Interviewer: The surface in question lies on ClpS, the ATP-dependent Clp protease adapter protein, where an antibody Fv covers several helices and the loops beside them.

Target: MFKVIMHNDDYTSMEFVVEMLMQVFHKSPTEANQIMLHIHFKGNGLCGVFPFEVAETKIAKVHATARAQGYPLRCSLAKA

Starting Fv: VH: EVQLQQSGAELVKPGASVKLSCTASGFPFKIAHIHWVKQRPEQGLEWIGRIKTRIGNTKYDPKFQGKATITADTSSNSAYLQLSSLTSEDTAVYYCSREGSRSPLDYWGQGTLVTVSA VL: DIQMTQSPSSLSASLGGKVTITCKASQDIQKFLAWYQHKPGKGPRLLIHYAFLLHPGIPSRFSGSGSGRDYSFSISNLEPEDIATYYCLQSKGPPTFGGGTKLEIK

Structure prediction before any mutation:
Amino acid sequence: MFKVIMHNDDYTSMEFVVEMLMQVFHKSPTEANQIMLHIHFKGNGLCGVFPFEVAETKIAKVHATARAQGYPLRCSLAKA
Amino acid sequence: EVQLQQSGAELVKPGASVKLSCTASGFPFKIAHIHWVKQRPEQGLEWIGRIKTRIGNTKYDPKFQGKATITADTSSNSAYLQLSSLTSEDTAVYYCSREGSRSPLDYWGQGTLVTVSA
Amino acid sequence: DIQMTQSPSSLSASLGGKVTITCKASQDIQKFLAWYQHKPGKGPRLLIHYAFLLHPGIPSRFSGSGSGRDYSFSISNLEPEDIATYYCLQSKGPPTFGGGTKLEIK
């Protein structure tokens, strides 16, 4: 099982981060807002824990969607 | 420091077009989102639209579709608002603003007055 | 689109006092709401974003709160420099402004 970690940057909007957390990681609106704030204040936040292949697919989707919108948003993996 | 310097006042005739400029400094322009906002005399603020400067993607309030065209030139760090088929309803101050990563519309230009008069 | 109803449209208060302005959204905006100060001849000034986060350099006598559709903005210890028009802005969808509130100090 792997943690998916989302990283703060100076260019990706809070709204886009919440959208990714809801659409890709299936967070409720309240939970997505809380994770987004954690990323903003602490520099990163946990999006979820998944099997390796699922985590890689979700990261790829976040990156592709972010780049299509002109954002440099990044996620990474860490063992759970 | 973040600055948005807007072009000077315009006096134009009905039916003409005008192109306003907004030149940015103090931040990476090519990853920015630039917005345009209208304020008629004694009225509130109206969002016109925005451009994502890296990819050239635009979005407009439906009210301004066909009236406004937003473009950008990353080589001059400038965004532009073109207004077409001008009428007296277009007499207003037009602001450009930067979308911040953690806050919307965090820095604004000084505004450009457009006066449409016969 | 998301409509913002701002009230009151104008208000008058004494120096050192406190005022409260409200904005109601036509749908849940998840705290994606900002407050601006606008003075004639200048571009608007961002005061608060995400409903309650103070923009850097803004005095703590400015505050915001709210959730869902209902948001409030307050200024305490009113100073002469606070004479301005104040706007809310939602950014959950394509941005839309409230109608504005003119603040006078008597």

What does that surface offer?

Designer: The helices present hydrophobic M14, V18, M36, L37 and F41 among polar E15, N33 and H40. One loop runs from N8 to S13, and another carries Y71, just past Q69. The light chain, LC, lies mainly on the helices, and the heavy chain, HC, mainly on the loops. Numbering is sequential along each chain, and residues without a chain label are the target's. Every structure and binding verdict here comes from computation, not experiment.

Interviewer: With the starting design as the reference, what do HC S101G and LC Y50N do?

Designer: That variant scores below the reference. In CDR-H3, HC S101 lies against D10 and Y11 and hydrogen bonds with the backbones of D10 and M14, while glycine keeps only a backbone bond to D10. In CDR-L2, LC Y50 covers M14, N33, M36 and L37 and hydrogen bonds to N33, while asparagine reaches only M14. Either loss could be responsible.

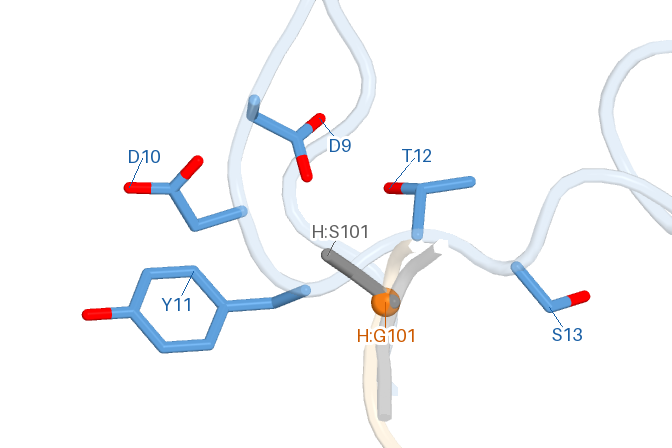
HC S101G beside target residues D9 to S13, with the old side chain gray, the new one orange and the target blue. Only one of the repeated predictions is pictured each time, with dashes for its possible hydrogen bonds; the discussion ignores those that don't recur across predictions.

Interviewer: What about HC R54Q and HC I55Y with LC F32N?

Designer: Predicted affinity falls steeply, and no reliable pose emerges. In the reference, CDR-H2 contributes modestly here, with HC R54 grazing G70 and HC I55 resting on Q69. LC F32, in CDR-L1, spans M14, E15, V18 and M36. A small amide seems a poor cover for that largely hydrophobic patch, though it is one change among three.

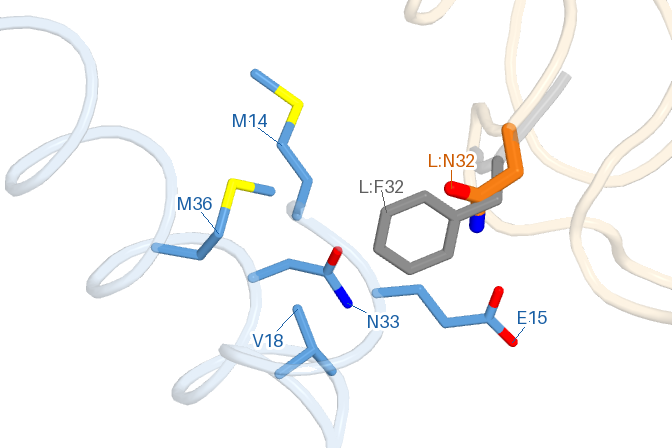
LC F32N with target M14, E15, V18, N33 and M36.

Interviewer: And HC P28R with LC F32M and LC F52L?

Designer: The score is essentially unchanged, so the reference stays. LC M32 retains only E15, and LC position 52 has no lasting contact either way. In CDR-H1, HC R28 replaces proline's packing on Y11 with a hydrogen bond from its backbone. Nearby HC residues gain contacts with Y11, G70 and P72, while HC S101 loses several, so gains may offset losses.

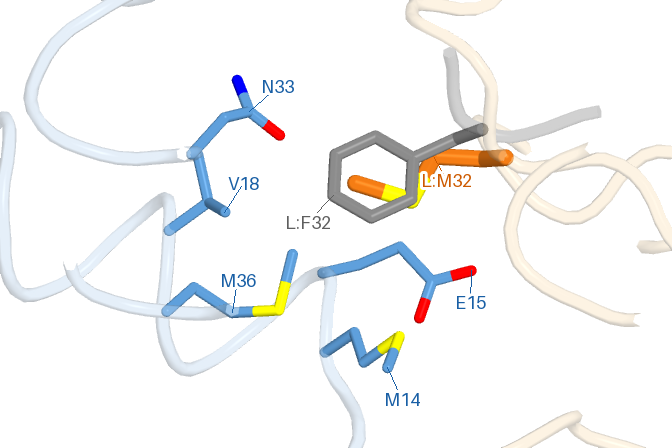
LC F32M among target M14, E15, V18, N33 and M36.

Interviewer: How does HC S101Q fare alongside LC F32L?

Designer: It is predicted to bind much more weakly, with no dependable pose to inspect. Glutamine may fit poorly where serine sits against D10 and Y11, or leucine may be an inadequate substitute for the flat ring over M14 and V18.

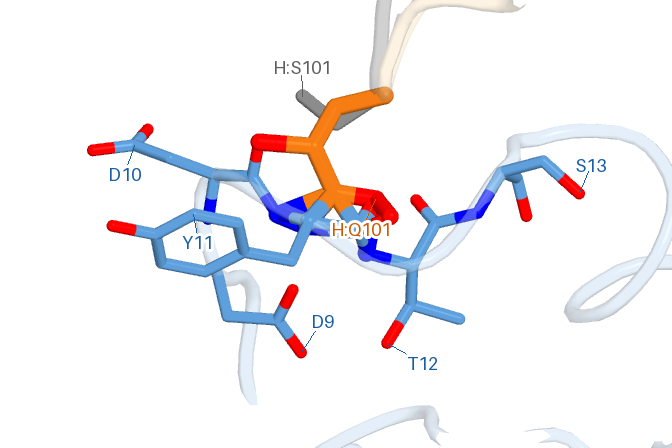
HC S101Q next to the target loop from D9 to S13.

Interviewer: What does LC Y50E do alone?

Designer: It is computed to be strongly unfavorable, and the complex cannot be placed with confidence. Here the cause is isolated. Tyrosine offers a ring to M14, M36 and L37 as well as a hydrogen bond to N33. Glutamate removes the ring and would bring a charge onto hydrophobic surface, where shedding water is probably costly.

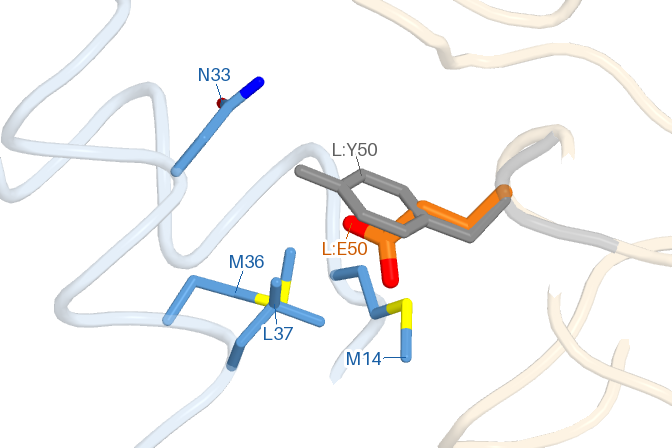
LC Y50E, laid onto the earlier design's pose, with target M14, N33, M36 and L37.

Interviewer: Take HC I55F, HC R102W and LC H49F.

Designer: Predicted binding holds level, and none is kept. In CDR-H3, tryptophan extends the arginine's contact with H40 to M14 and F41. However, HC F55 leaves Q69 and only skims R67, and framework residue LC 49 loses its faint touch on M14. The added hydrophobic contact brings no net gain in this combination.

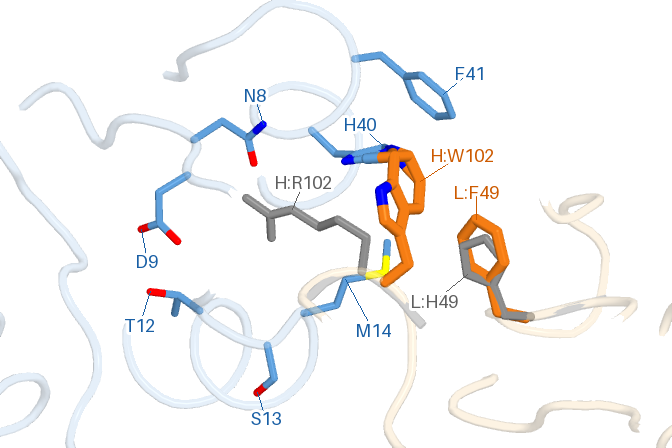
HC R102W and LC H49F near target N8, M14, H40 and F41.

Interviewer: What of HC R102I with LC F32N and LC L53I?

Designer: This scores far below the reference and yields no trustworthy pose. The three original residues contact H40, the patch around V18, and F41, respectively. LC F32N has now appeared in two such variants, which makes it a suspect without isolating it.

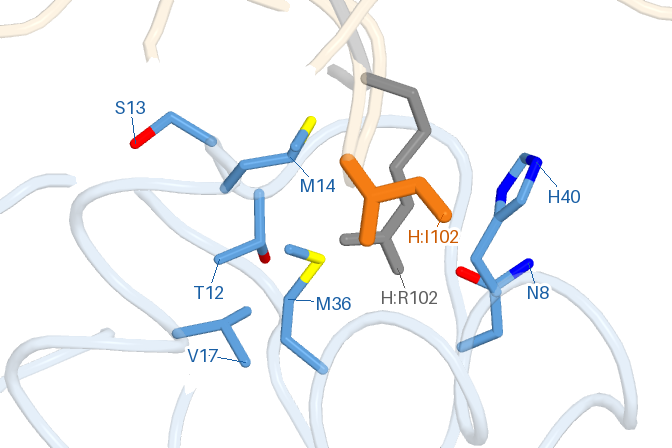
HC R102I with target N8, T12, M14, M36 and H40.

Interviewer: How about HC I55V and HC S101P?

Designer: Predicted affinity rises, and the reference now carries both. Valine gives up Q69 and just brushes A68. Proline stays against D10 and Y11 but loses the serine's hydrogen bonds. The contacts don't explain the gain. Proline restricts the backbone and might hold CDR-H3 in a suitable shape, but the valine could also contribute.

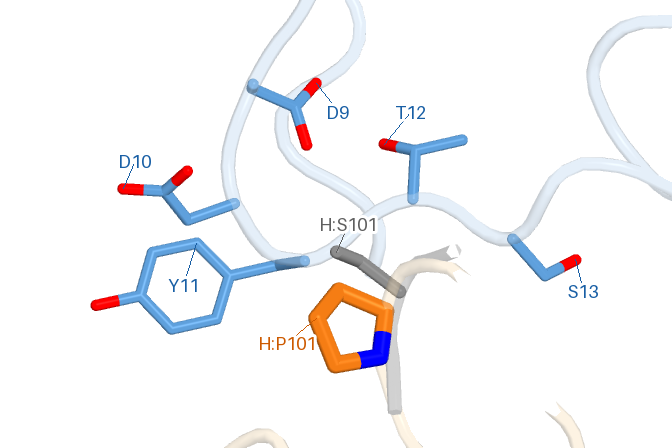
HC S101P against target D9, D10, Y11, T12 and S13.

Interviewer: From there, what follows from HC I31L, HC R54G and HC E99L?

Designer: Together they are predicted to diminish binding. HC L31 still meets Y11, while glycine drops the arginine's light contacts with R67 and G70. In CDR-H3, HC E99 hydrogen bonds to Y71, which a leucine side chain cannot do. That is one plausible cost, and LC Y50 also slips off M14.

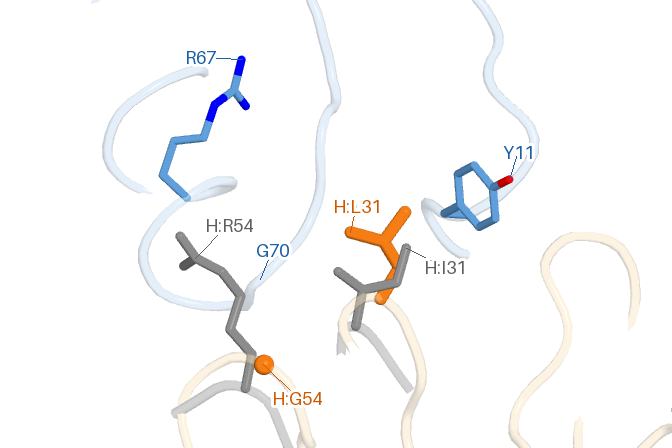
HC I31L and HC R54G with target Y11, R67 and G70.

Interviewer: And LC L53I paired with LC S91G?

Designer: The pair is computed to be very unfavorable. Isoleucine keeps the contact with F41, but glycine removes the CDR-L3 serine's hydrogen bond to E15. Elsewhere, HC R102 loses a salt bridge with D10, and LC Q30 loses its packing on P29 and one bond to N33. The missing hydroxyl may loosen the wider interface, although isoleucine's branching could matter too.

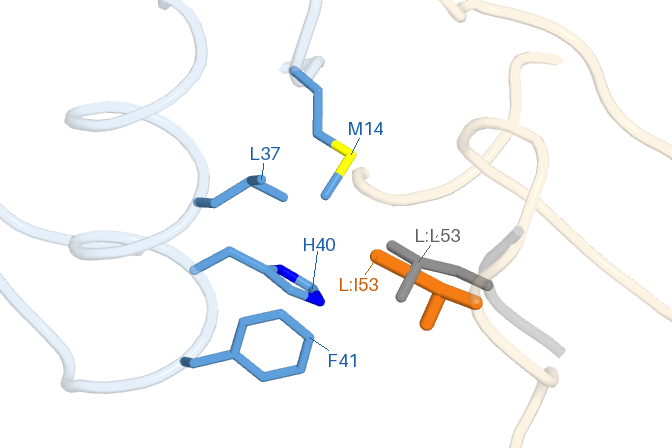
LC L53I beside target M14, L37, H40 and F41.

Interviewer: What happens with HC P28W, HC K52N and LC S91R?

Designer: The variant is predicted to bind more weakly. Tryptophan makes less contact with Y11 than proline does, and the asparagine in CDR-H2 bonds to the backbone of Q69, replacing the lysine's bond to that residue. LC R91 hardly reaches E15 despite their opposite charges, which suggests that placement matters more than charge there.

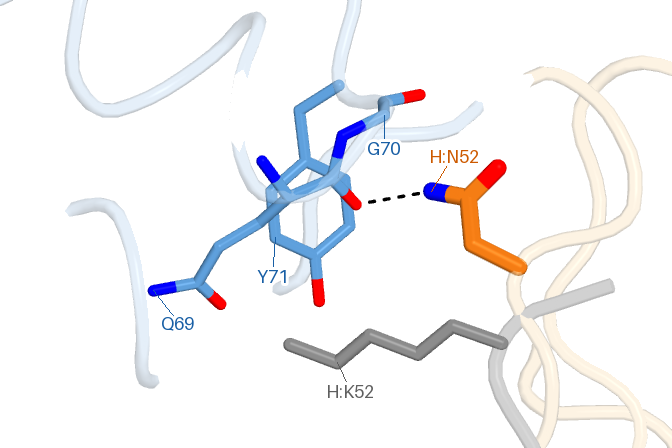
HC K52N with target Q69, G70 and Y71.

Interviewer: And HC R102K by itself?

Designer: It is predicted to boost binding greatly, and it joins the reference. Arginine forms a salt bridge with D10 and a hydrogen bond to H40. Lysine gives those up, bonds instead to N8 and the backbones of D9 and T12, and lies along T12 and H40. Its compact ammonium group probably fits among the loop's oxygens better than arginine's broad, flat tip. The gain comes even though HC P28 and HC P101 lose packing on that loop.

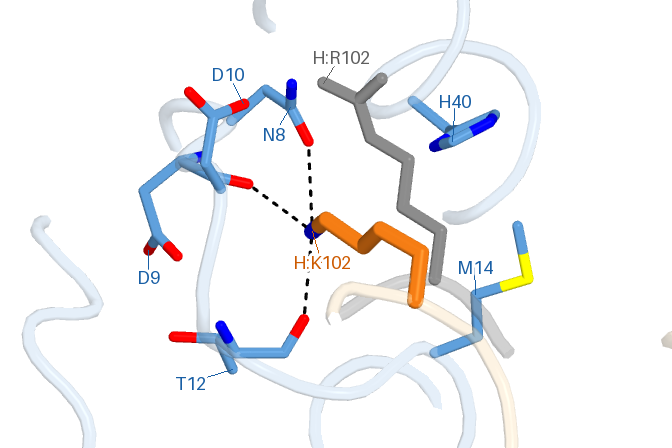
HC R102K among target N8, D9, D10, T12, M14 and H40.

Interviewer: What about isoleucine twice, LC F32I and LC Y50I?

Designer: Predicted affinity falls sharply, and the pose moves. LC I32 leaves its patch for N33, while LC I50 touches L37 and F41 but loses M14, M36 and the bond to N33. The HC gains salt bridges to E15 and E19, yet loses contacts with Y11, Q69 and Y71. The two rings together seem to help set the antibody's position.

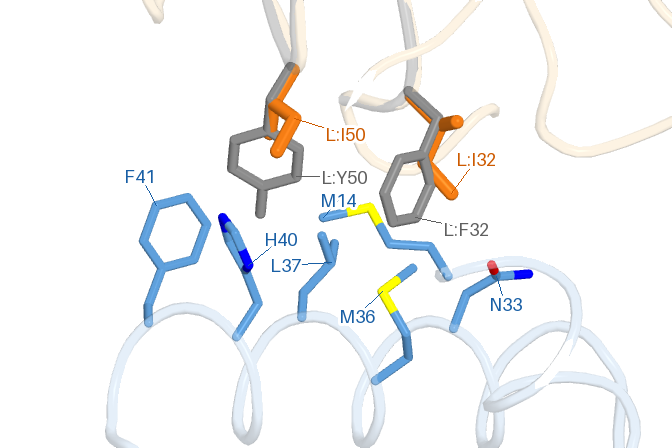
LC Y50I and LC F32I, with the old binder laid onto the new pose, near target M14, N33, M36, L37 and F41.

Interviewer: How do HC I31V, HC H33A and LC Q30F compare?

Designer: They score below the reference. Valine retains Y11, but alanine loses the CDR-H1 histidine's contact with Y71. In CDR-L1, phenylalanine meets M22 and P29 at the price of the glutamine's hydrogen bonds to N33 and the P29 backbone. Either sacrifice might outweigh the new packing.

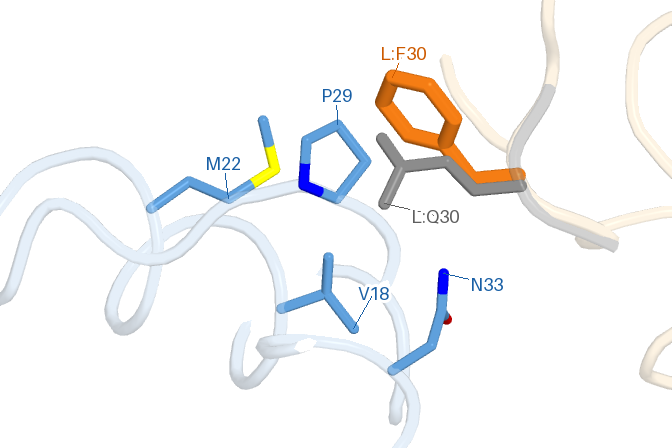
LC Q30F with target V18, M22, P29 and N33.

Interviewer: What comes of LC F32I with LC S91D?

Designer: Much weaker binding is predicted, without a credible pose. Both original residues contact E15. Aspartate would put a negative charge beside that glutamate in place of a hydrogen bond donor, and isoleucine removes the ring, so both could hurt.

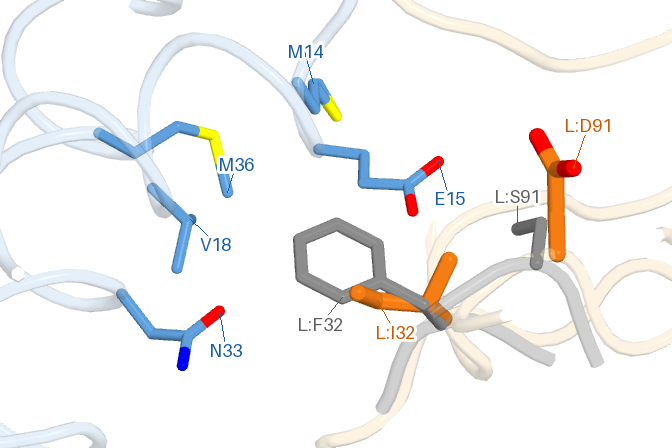
LC F32I and LC S91D near target M14, E15, V18 and M36.

Interviewer: And HC R54S, HC P101R and LC S91K?

Designer: The set is computed to be markedly unfavorable. HC S54 loses a marginal touch on G70, while HC R101 actually contacts D10 and Y11 more than proline does here. LC K91, like arginine earlier, fails to preserve the bond to E15. That loss, or giving up proline's rigidity, may be the cost.

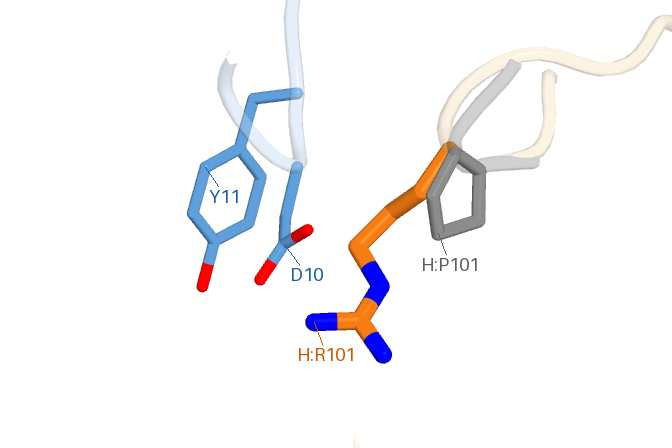
HC P101R beside target D10 and Y11.

Interviewer: What do LC Y50R, LC L53S and LC S91R give?

Designer: The score lands far below the reference, and the pose is unresolved. The mutations remove the ring over M14, M36 and L37, a leucine skirting F41, and the hydroxyl bonded to E15. As with glutamate, a charge at LC 50 probably suits that surface poorly, though this variant cannot single it out.

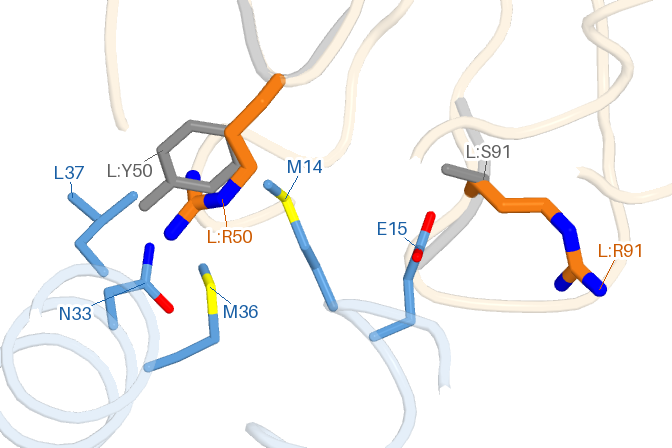
LC Y50R and LC S91R, laid onto the earlier design's pose, with target M14, E15, N33, M36 and L37.

Interviewer: How about HC I31R, HC E99Q and LC F52Y?

Designer: This variant is predicted to bind more tightly, and all three are carried forward. Arginine keeps the packing on Y11. HC Q99 hydrogen bonds to Y71, which the glutamate only grazes in the reference. LC Y52 lightly touches L37, and LC L53 settles against F41. The restored bond is a plausible contributor, but the credit cannot be divided.

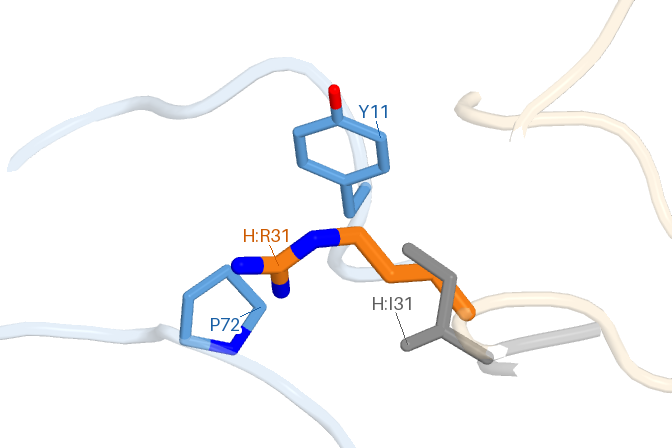
HC I31R with target Y11 and P72.

Interviewer: Which design comes out best overall?

Designer: That one, which scores far above the start and has a confidently modelled interface. It combines HC I31R, I55V, E99Q, S101P and R102K with LC F52Y.

Final Fv: VH: EVQLQQSGAELVKPGASVKLSCTASGFPFKRAHIHWVKQRPEQGLEWIGRIKTRVGNTKYDPKFQGKATITADTSSNSAYLQLSSLTSEDTAVYYCSRQGPKSPLDYWGQGTLVTVSA VL: DIQMTQSPSSLSASLGGKVTITCKASQDIQKFLAWYQHKPGKGPRLLIHYAYLLHPGIPSRFSGSGSGRDYSFSISNLEPEDIATYYCLQSKGPPTFGGGTKLEIK

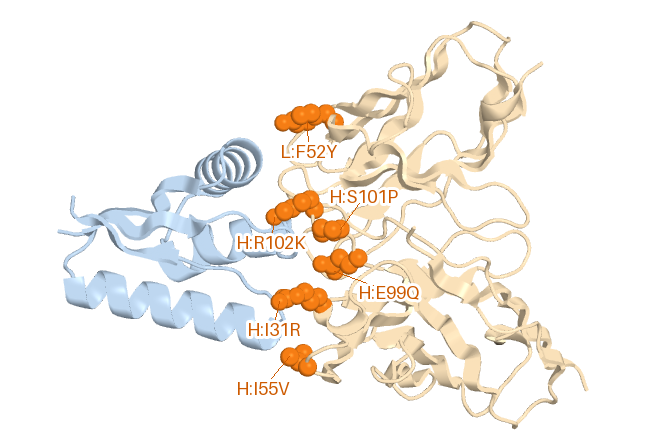
The whole final complex, with the target pale blue, the binder pale orange and side chains that differ from the start as orange spheres.

Interviewer: So what does this target want from a binder?

Designer: On the helices, the predictions favor aromatic cover: tyrosine at LC 50 for M36, L37 and N33, and phenylalanine at LC 32 for M14, E15, V18 and M36, though methionine is tolerated there in one combination. They also favor retaining LC Q30 for N33 and P29, the small hydroxyl of LC S91 for E15, and LC L53 against F41.

On the loops, the clearest preference is lysine at HC 102, bonding to N8 and the neighboring backbone. The best design also has packing on Y11 from HC R31, a bond to Q69 from HC K52, and HC H33 and HC Q99 meeting Y71. HC P101 and HC V55 are supported only as a pair.

The predictions argue against a charge at LC 50 and against replacing both LC rings with isoleucine. Variants with small polar residues at either ring position, or with glycine or a charge at LC 91, also score lower, although always alongside other mutations. Extra bulk or a new salt bridge is no guarantee of a predicted gain, and well-placed hydrogen bonds beside the aromatic contacts appear to serve this surface better.